Engineer: The target is a bacterial anti-sigma factor antagonist: MGLEVNMCIKQDTVFTRFKGELDEMSVTDIRAKLCEILRKYDVKNIVFNMRDLSFMDSTGIGMIIGRYNQVKEKCGKIILCDLNQNIEKIIVMSGLLKICTLRDSEASARWFLGL

The starting nanobody, numbered sequentially, is: EVQLVESGGGLVQAGGSLRLSCAASGSISDAFIMGWYRQAPGKQRVVVASIFAGGFIMYSNSVKGRFTISRDNAKNTVYLQMNSLKPEDTAVYYCWLLDISGIEYWGQGTQVTVSS

The two are predicted to dock like this:
Amino acid sequence: MGLEVNMCIKQDTVFTRFKGELDEMSVTDIRAKLCEILRKYDVKNIVFNMRDLSFMDSTGIGMIIGRYNQVKEKCGKIILCDLNQNIEKIIVMSGLLKICTLRDSEASARWFLGL
Amino acid sequence: EVQLVESGGGLVQAGGSLRLSCAASGSISDAFIMGWYRQAPGKQRVVVASIFAGGFIMYSNSVKGRFTISRDNAKNTVYLQMNSLKPEDTAVYYCWLLDISGIEYWGQGTQVTVSS
């Protein structure tokens, strides 16, 4: 239970890797850190690695959507990668693919962004 | 800009039912997510139920099978039908809307009190 998050900045992209549950108990800290990174650094893209994400509710989805404005203002992209079947179903059914791009892996995401 | 006004809260005995309504000041047909949060005394505000633009619905585990979220785009209103209420459901219930640009709108809240 709970959430562990690993963040790594490479060039203009922050890689955010989740382990555990993305819900109301965990989103506040992540939101604050991503907002700071997007404001303070020359970062325009976010890659969310969801390989070890066991659960996501609408609060977690809202956190992702909430980054859209900041990323769009910088002409960047939000990429979701390494989805398991349950998370992929939620991503597709929630309509997140209207504002996010799905890739198979971080390697594919890096290729897509020209990194 | 959207304003949200909740109604339908009140005092009800355990096992009873209530229906909450959230009237929006503008069209809700383009909202990405609409939903209901609740905040029990001394606790963090948590999601209860959400409905997405395409009709996908999510519930918290604590309310599944008891609560039903729905919307009426013609009336710009979202509803929460709450059945089989328990004292643990006592909270202020807030209507919530997230648009496609990531902007959040909140209602003022409506009190639900479930007595044993």

Analyst: All structures and outcomes here are computed predictions, untested by experiment.

Engineer: What does F32->L in the binder's CDR1 do? The phenylalanine rests against target I65, G95 and L96.

Analyst: The modelled interface deteriorates sharply, leaving no reliable binding pose. Leucine is hydrophobic too, but probably cannot cover this patch as a broad, flat ring does. F32 stays.

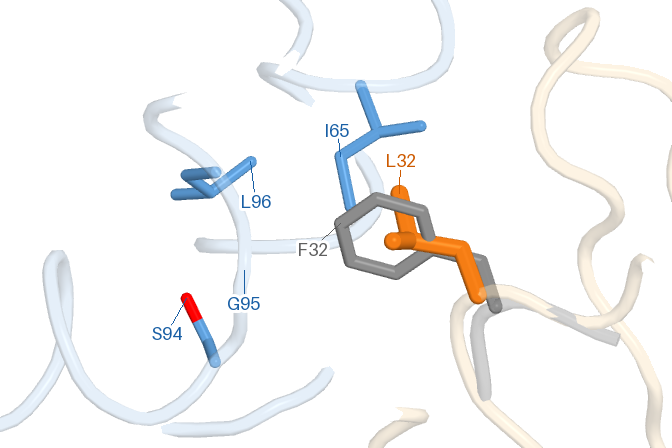
F32->L beside target I65, G95 and L96, with the old side chain gray, the new one orange and target residues blue. Throughout, dashed lines are the polar contacts of just the one model drawn; the text follows the consensus of the predictions, so the two can differ.

Engineer: And G54->N in CDR2, where glycine makes no consistent target contact?

Analyst: It is predicted to be beneficial and becomes the incumbent. Asparagine hydrogen-bonds to the target's M93 backbone, plausibly adding an anchor. Elsewhere, binder Q44 trades its hydrogen bond to target E24 for contact with M25.

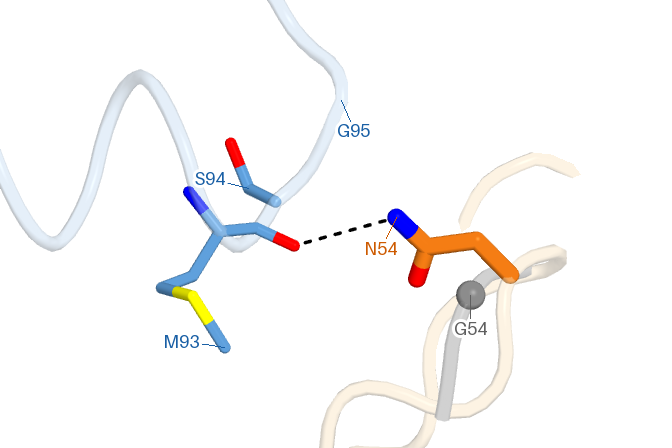
G54->N near target M93, S94 and G95.

Engineer: What about I28->T in CDR1 with I103->V in CDR3? Neither isoleucine steadily touches the target.

Analyst: The pair is predicted to be neutral, so the incumbent stands. The replacements also stay off the interface, which likely explains it.

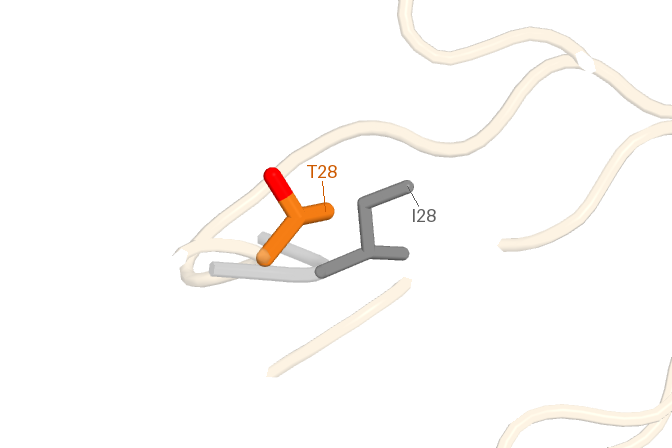
I28->T, with no target residue close enough to draw.

Engineer: Next are F52->Y in CDR2 and D99->T in CDR3. F52 lies against target S58, I61 and S94, while D99 grazes I65.

Analyst: The modelled interface improves, and both mutations carry forward. Tyrosine keeps the ring contacts with I61 and S94 and hydrogen-bonds to S58. T99 still only grazes I65, and binder I100 picks up target K98. The added hydroxyl is a plausible cause, but neither mutation is tested alone.

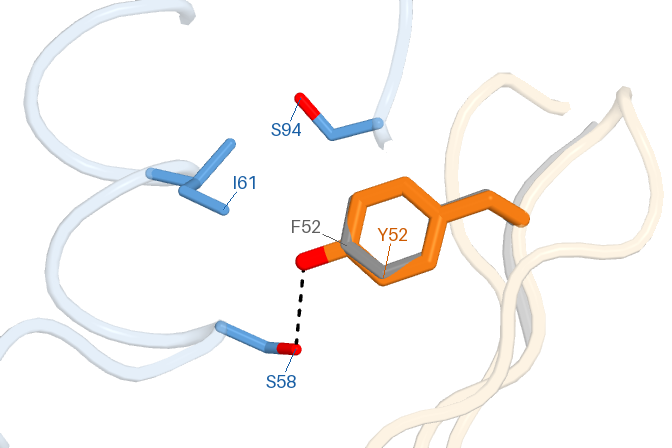
F52->Y among target S58, I61 and S94.

Engineer: Suppose that Y52, with those contacts, changes through Y52->S, alongside F56->W. F56 sits on target M93 and S94.

Analyst: This is predicted to be strongly deleterious, and no dependable pose emerges. Serine may leave a gap where the ring was, or tryptophan may crowd its neighbours. Both are dropped.

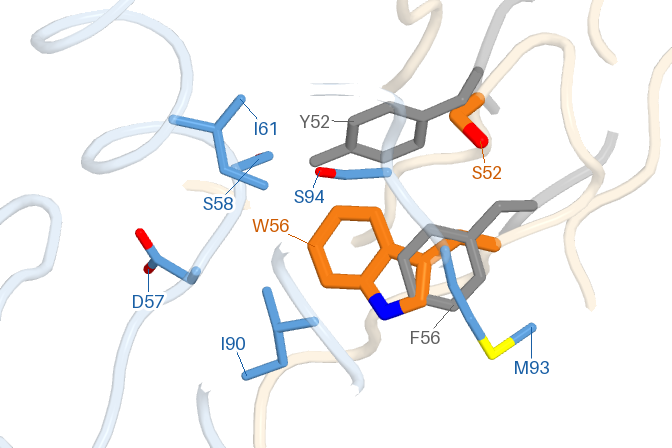
Y52->S and F56->W near target S58, I61, M93 and S94.

Engineer: How does S101->Y fare? This CDR3 serine brushes target Y68 and N69.

Analyst: The modelled interface is about as good as before, so serine stays. Tyrosine only skims target I65, N69 and K72, and binder I100 loses target K98. The ring apparently finds nowhere to settle.

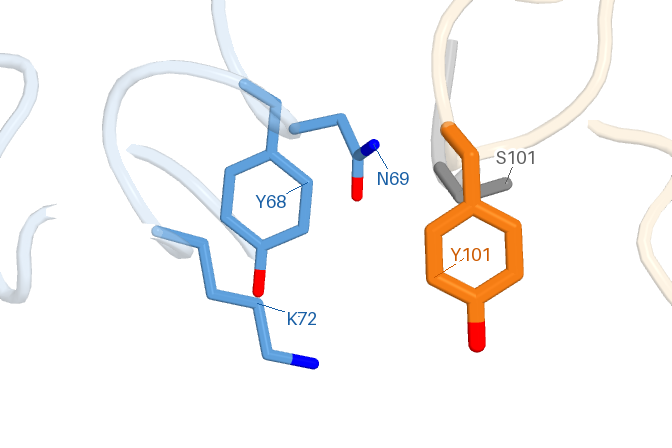
S101->Y near target Y68, N69 and K72.

Engineer: Take F32->W, F56->L and I100->T together. On the target, F32 touches I65 and G95, F56 touches M93 and S94, and I100 touches K98 and I99.

Analyst: The modelled interface deteriorates badly, with no trustworthy pose, and the design is discarded. Several hydrophobic contacts change at once, so the blame cannot be assigned.

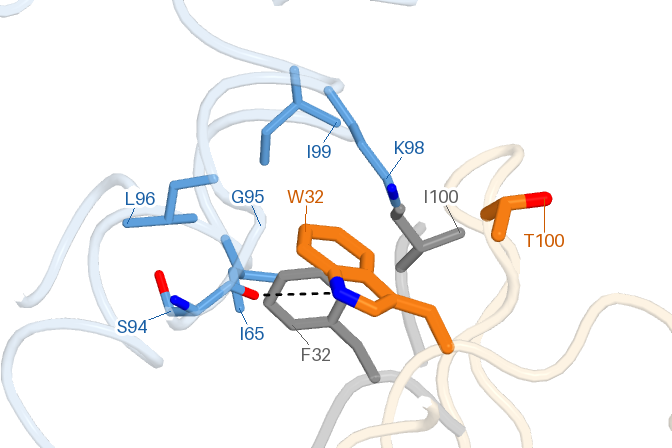
F32->W and I100->T near target I65, G95, L96, K98 and I99.

Engineer: And just F56->L and I100->T, at those same contacts, leaving F32 alone?

Analyst: That too is predicted to be strongly deleterious, again without a reliable pose. The pair suffices for the loss, so the effect of tryptophan at 32 remains unknown. Shrinking these side chains probably sacrifices nonpolar contact, though either could be responsible.

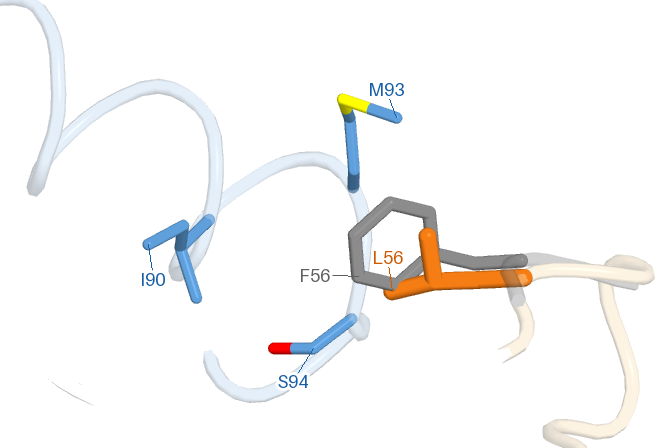
F56->L beside target I90, M93 and S94.

Engineer: What happens with T99->K, where threonine just reaches target I65?

Analyst: The prediction is neutral, and the incumbent keeps threonine. Lysine makes the same glancing contact, suggesting that this side chain points mostly away from the target.

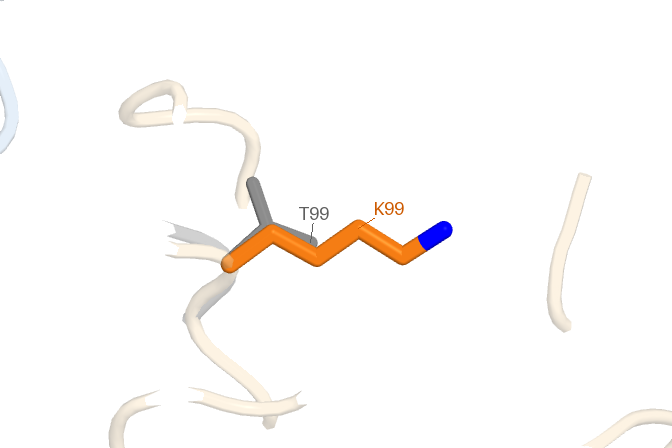
T99->K, with no target residue close enough to draw.

Engineer: Consider F32->L with L98->F in CDR3. F32 covers target I65 and G95, and L98 lies on G62 and I65.

Analyst: The modelled interface deteriorates severely and yields no credible pose, so neither is kept. F32->L alone did the same to the starting design, and a new ring at 98 does not rescue it.

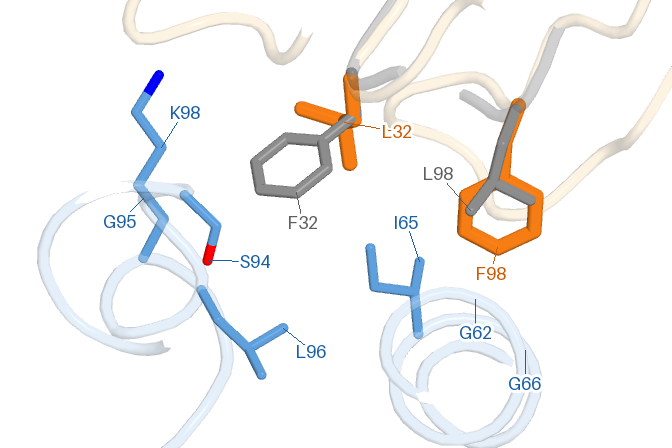
F32->L and L98->F, laid onto the earlier pose, near target G62, I65, G95 and L96.

Engineer: What of G102->E? This CDR3 glycine lightly touches target I65 and G66.

Analyst: It is predicted to be strongly deleterious and is set aside. Glutamate forms salt bridges with target R31 and R67 and contacts G66, and binder I33 gains target S58. However, binder F32 loses target G95, L98 loses I65, and I100 loses K98. Accommodating the long, charged side chain seems to cost more packing than the salt bridges repay.

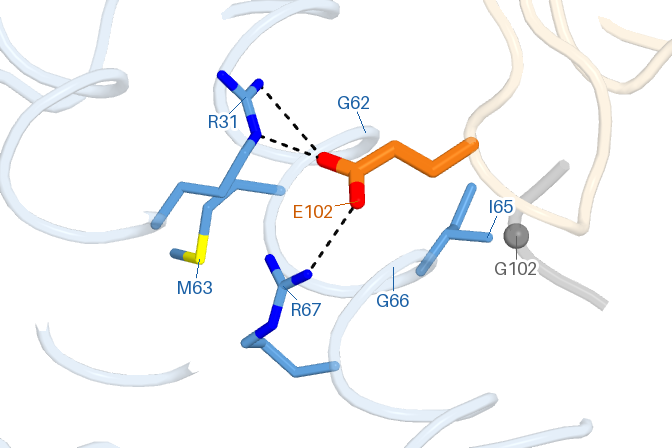
G102->E near target R31, G66 and R67.

Engineer: How about L98->F with I100->E? L98 meets target G62 and I65, and I100 meets target K98 and I99.

Analyst: The modelled interface deteriorates greatly, so the incumbent holds. The pose shifts, with F98 on target I65 and Y68, and E100 in a salt bridge with target K98. Binder F32 leaves I65 for K98, V47 moves from target D57 to S58, and Y37 loses its hydrogen bond to target T59. The bulkier ring or the new charge may displace the binder.

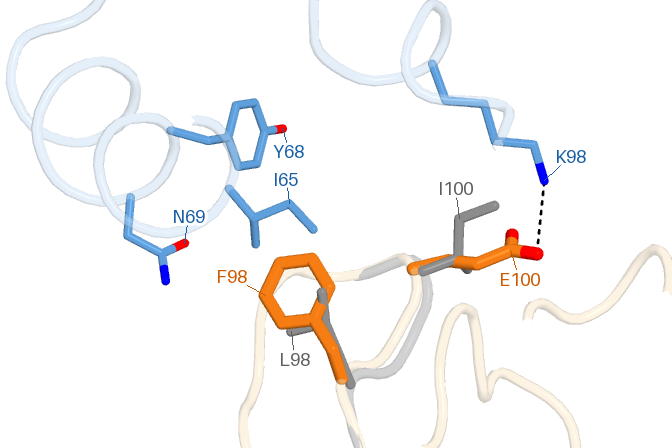
L98->F and I100->E near target I65, Y68 and K98, with the old binder laid onto the new pose.

Engineer: In CDR2, what do S50->F and M58->I do? S50 hydrogen-bonds to target S58, while binder M58 skims target M56, D57, S58 and I61.

Analyst: They are predicted to be highly deleterious, with no dependable pose, and are dropped. Phenylalanine removes the bonding hydroxyl and probably crowds the site, although the branched isoleucine may contribute.

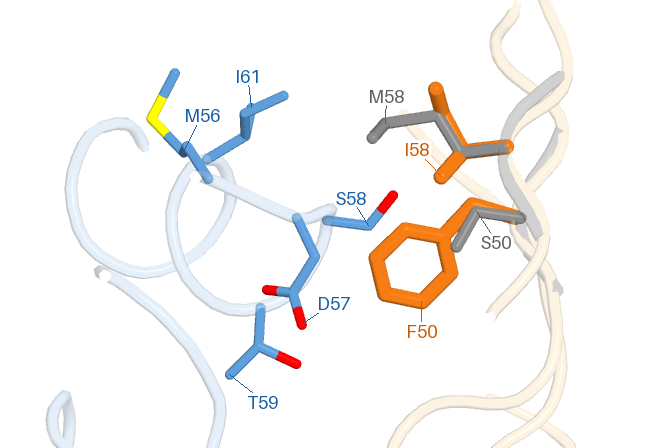
S50->F and M58->I, laid onto the earlier pose, near target M56, D57, S58 and I61.

Engineer: Now N54->L with G102->T. N54 bonds to the target's M93 backbone, and G102 brushes I65 and G66.

Analyst: The modelled interface deteriorates steeply, no reliable pose remains, and neither carries forward. Leucine cannot make asparagine's hydrogen bond, and branched threonine may fit poorly against the target helix. Their effects cannot be separated.

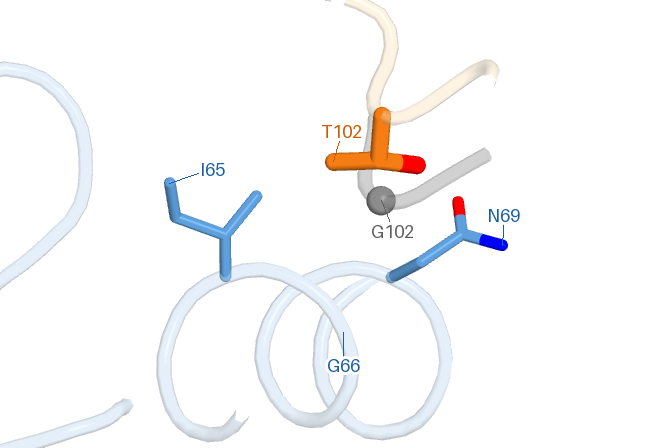
G102->T beside target I65, G66 and N69.

Engineer: And I100->N with G102->R? I100 leans on target K98 and I99, with G102 close to I65 and G66.

Analyst: This is predicted to be very deleterious, again lacking a credible pose, so both are discarded. Asparagine gives up a hydrophobic contact, while arginine brings bulk and positive charge near the target's arginines. Either could explain it.

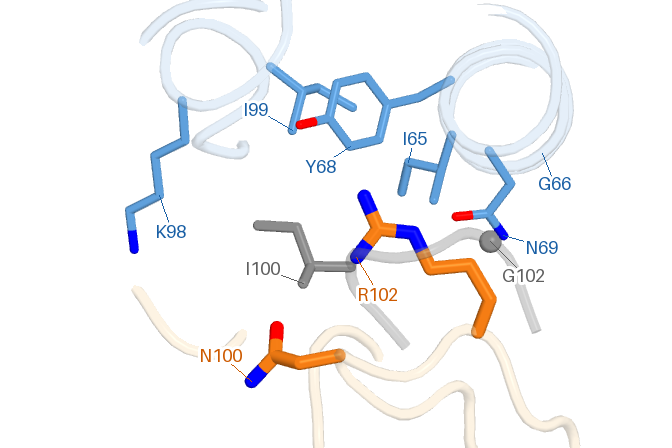
I100->N and G102->R near target I65, G66, N69, K98 and I99.

Engineer: Does S101->T matter, given serine's light contact with target Y68 and N69?

Analyst: It is predicted to be neutral and is not adopted. Threonine grazes those residues and I65. Binder I100 loses target K98, as with S101->Y, so that contact appears dispensable.

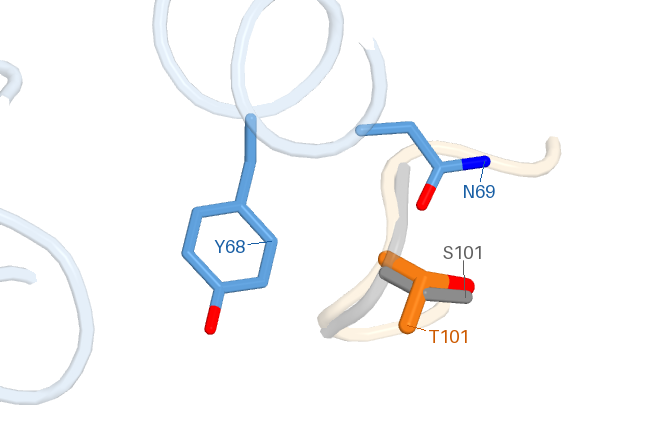
S101->T near target Y68 and N69.

Engineer: What about A53->S, L98->I and G102->S? A53 in CDR2 has no steady target contact, L98 lies on target G62 and I65, and G102 skims I65 and G66.

Analyst: The modelled interface improves, and all three enter the incumbent. S53 stays off the target, and I98 keeps leucine's contacts. S102 hydrogen-bonds to the backbone of target I65, Y68 and N69 and nestles against G66 and N69. Binder F32 gains target L96 and I33 gains I61 and I65, while binder W96 loses target S58. Serine plausibly fits where larger residues struggle, but no mutation here is isolated.

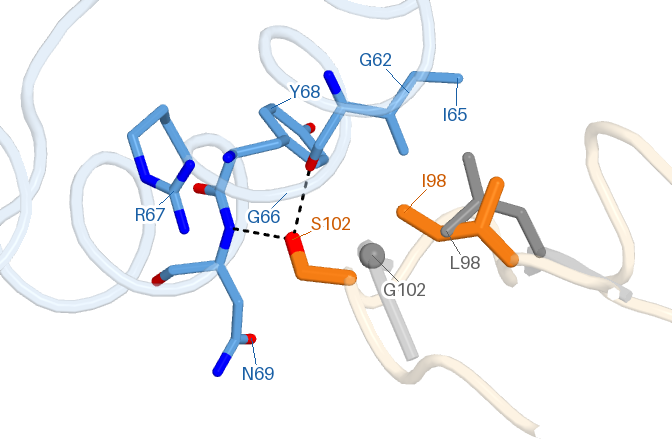
L98->I and G102->S near target G62, I65, G66, Y68 and N69.

Engineer: Which design is best overall?

Analyst: This incumbent, carrying F52->Y, A53->S, G54->N, L98->I, D99->T and G102->S. Its predicted interface is far better than the starting one. Its sequence is: EVQLVESGGGLVQAGGSLRLSCAASGSISDAFIMGWYRQAPGKQRVVVASIYSNGFIMYSNSVKGRFTISRDNAKNTVYLQMNSLKPEDTAVYYCWLITISSIEYWGQGTQVTVSS

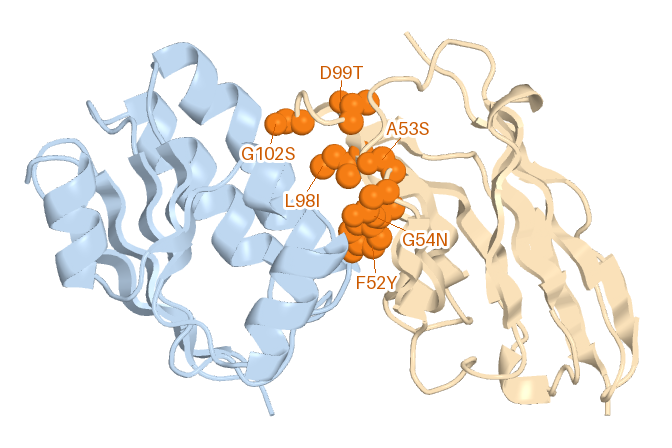
The final complex, with the target pale blue, the binder pale orange and side chains differing from the start as orange spheres.

Engineer: What does this target want from a binder?

Analyst: The predictions favor hydrophobic cover over its helices. Binder F32, I33 and an aliphatic residue at 98 gather around target I65. Rings at binder 52 and 56 cover target I61, M93 and S94, and binder I100 meets target I99. F32 has the most direct support, since the others change only in combinations or not at all.

Around that core, they favor uncharged hydrogen-bonding groups: binder S50 and Y52 to target S58, N54 to the M93 backbone, and a small serine at 102 to the backbone around I65 to N69. Framework Y37 and Q44 add bonds to target T59 and E24. Binder positions 28, 99, 101 and 103 tolerate the substitutions tried.

The predictions argue against leucine at 32 and glutamate at 102. Less certainly, they disfavor smaller residues at 52 and 56, polar ones at 100, and bulk at 50, 98 or 102. Both designs that gain salt bridges at the expense of existing packing fare much worse.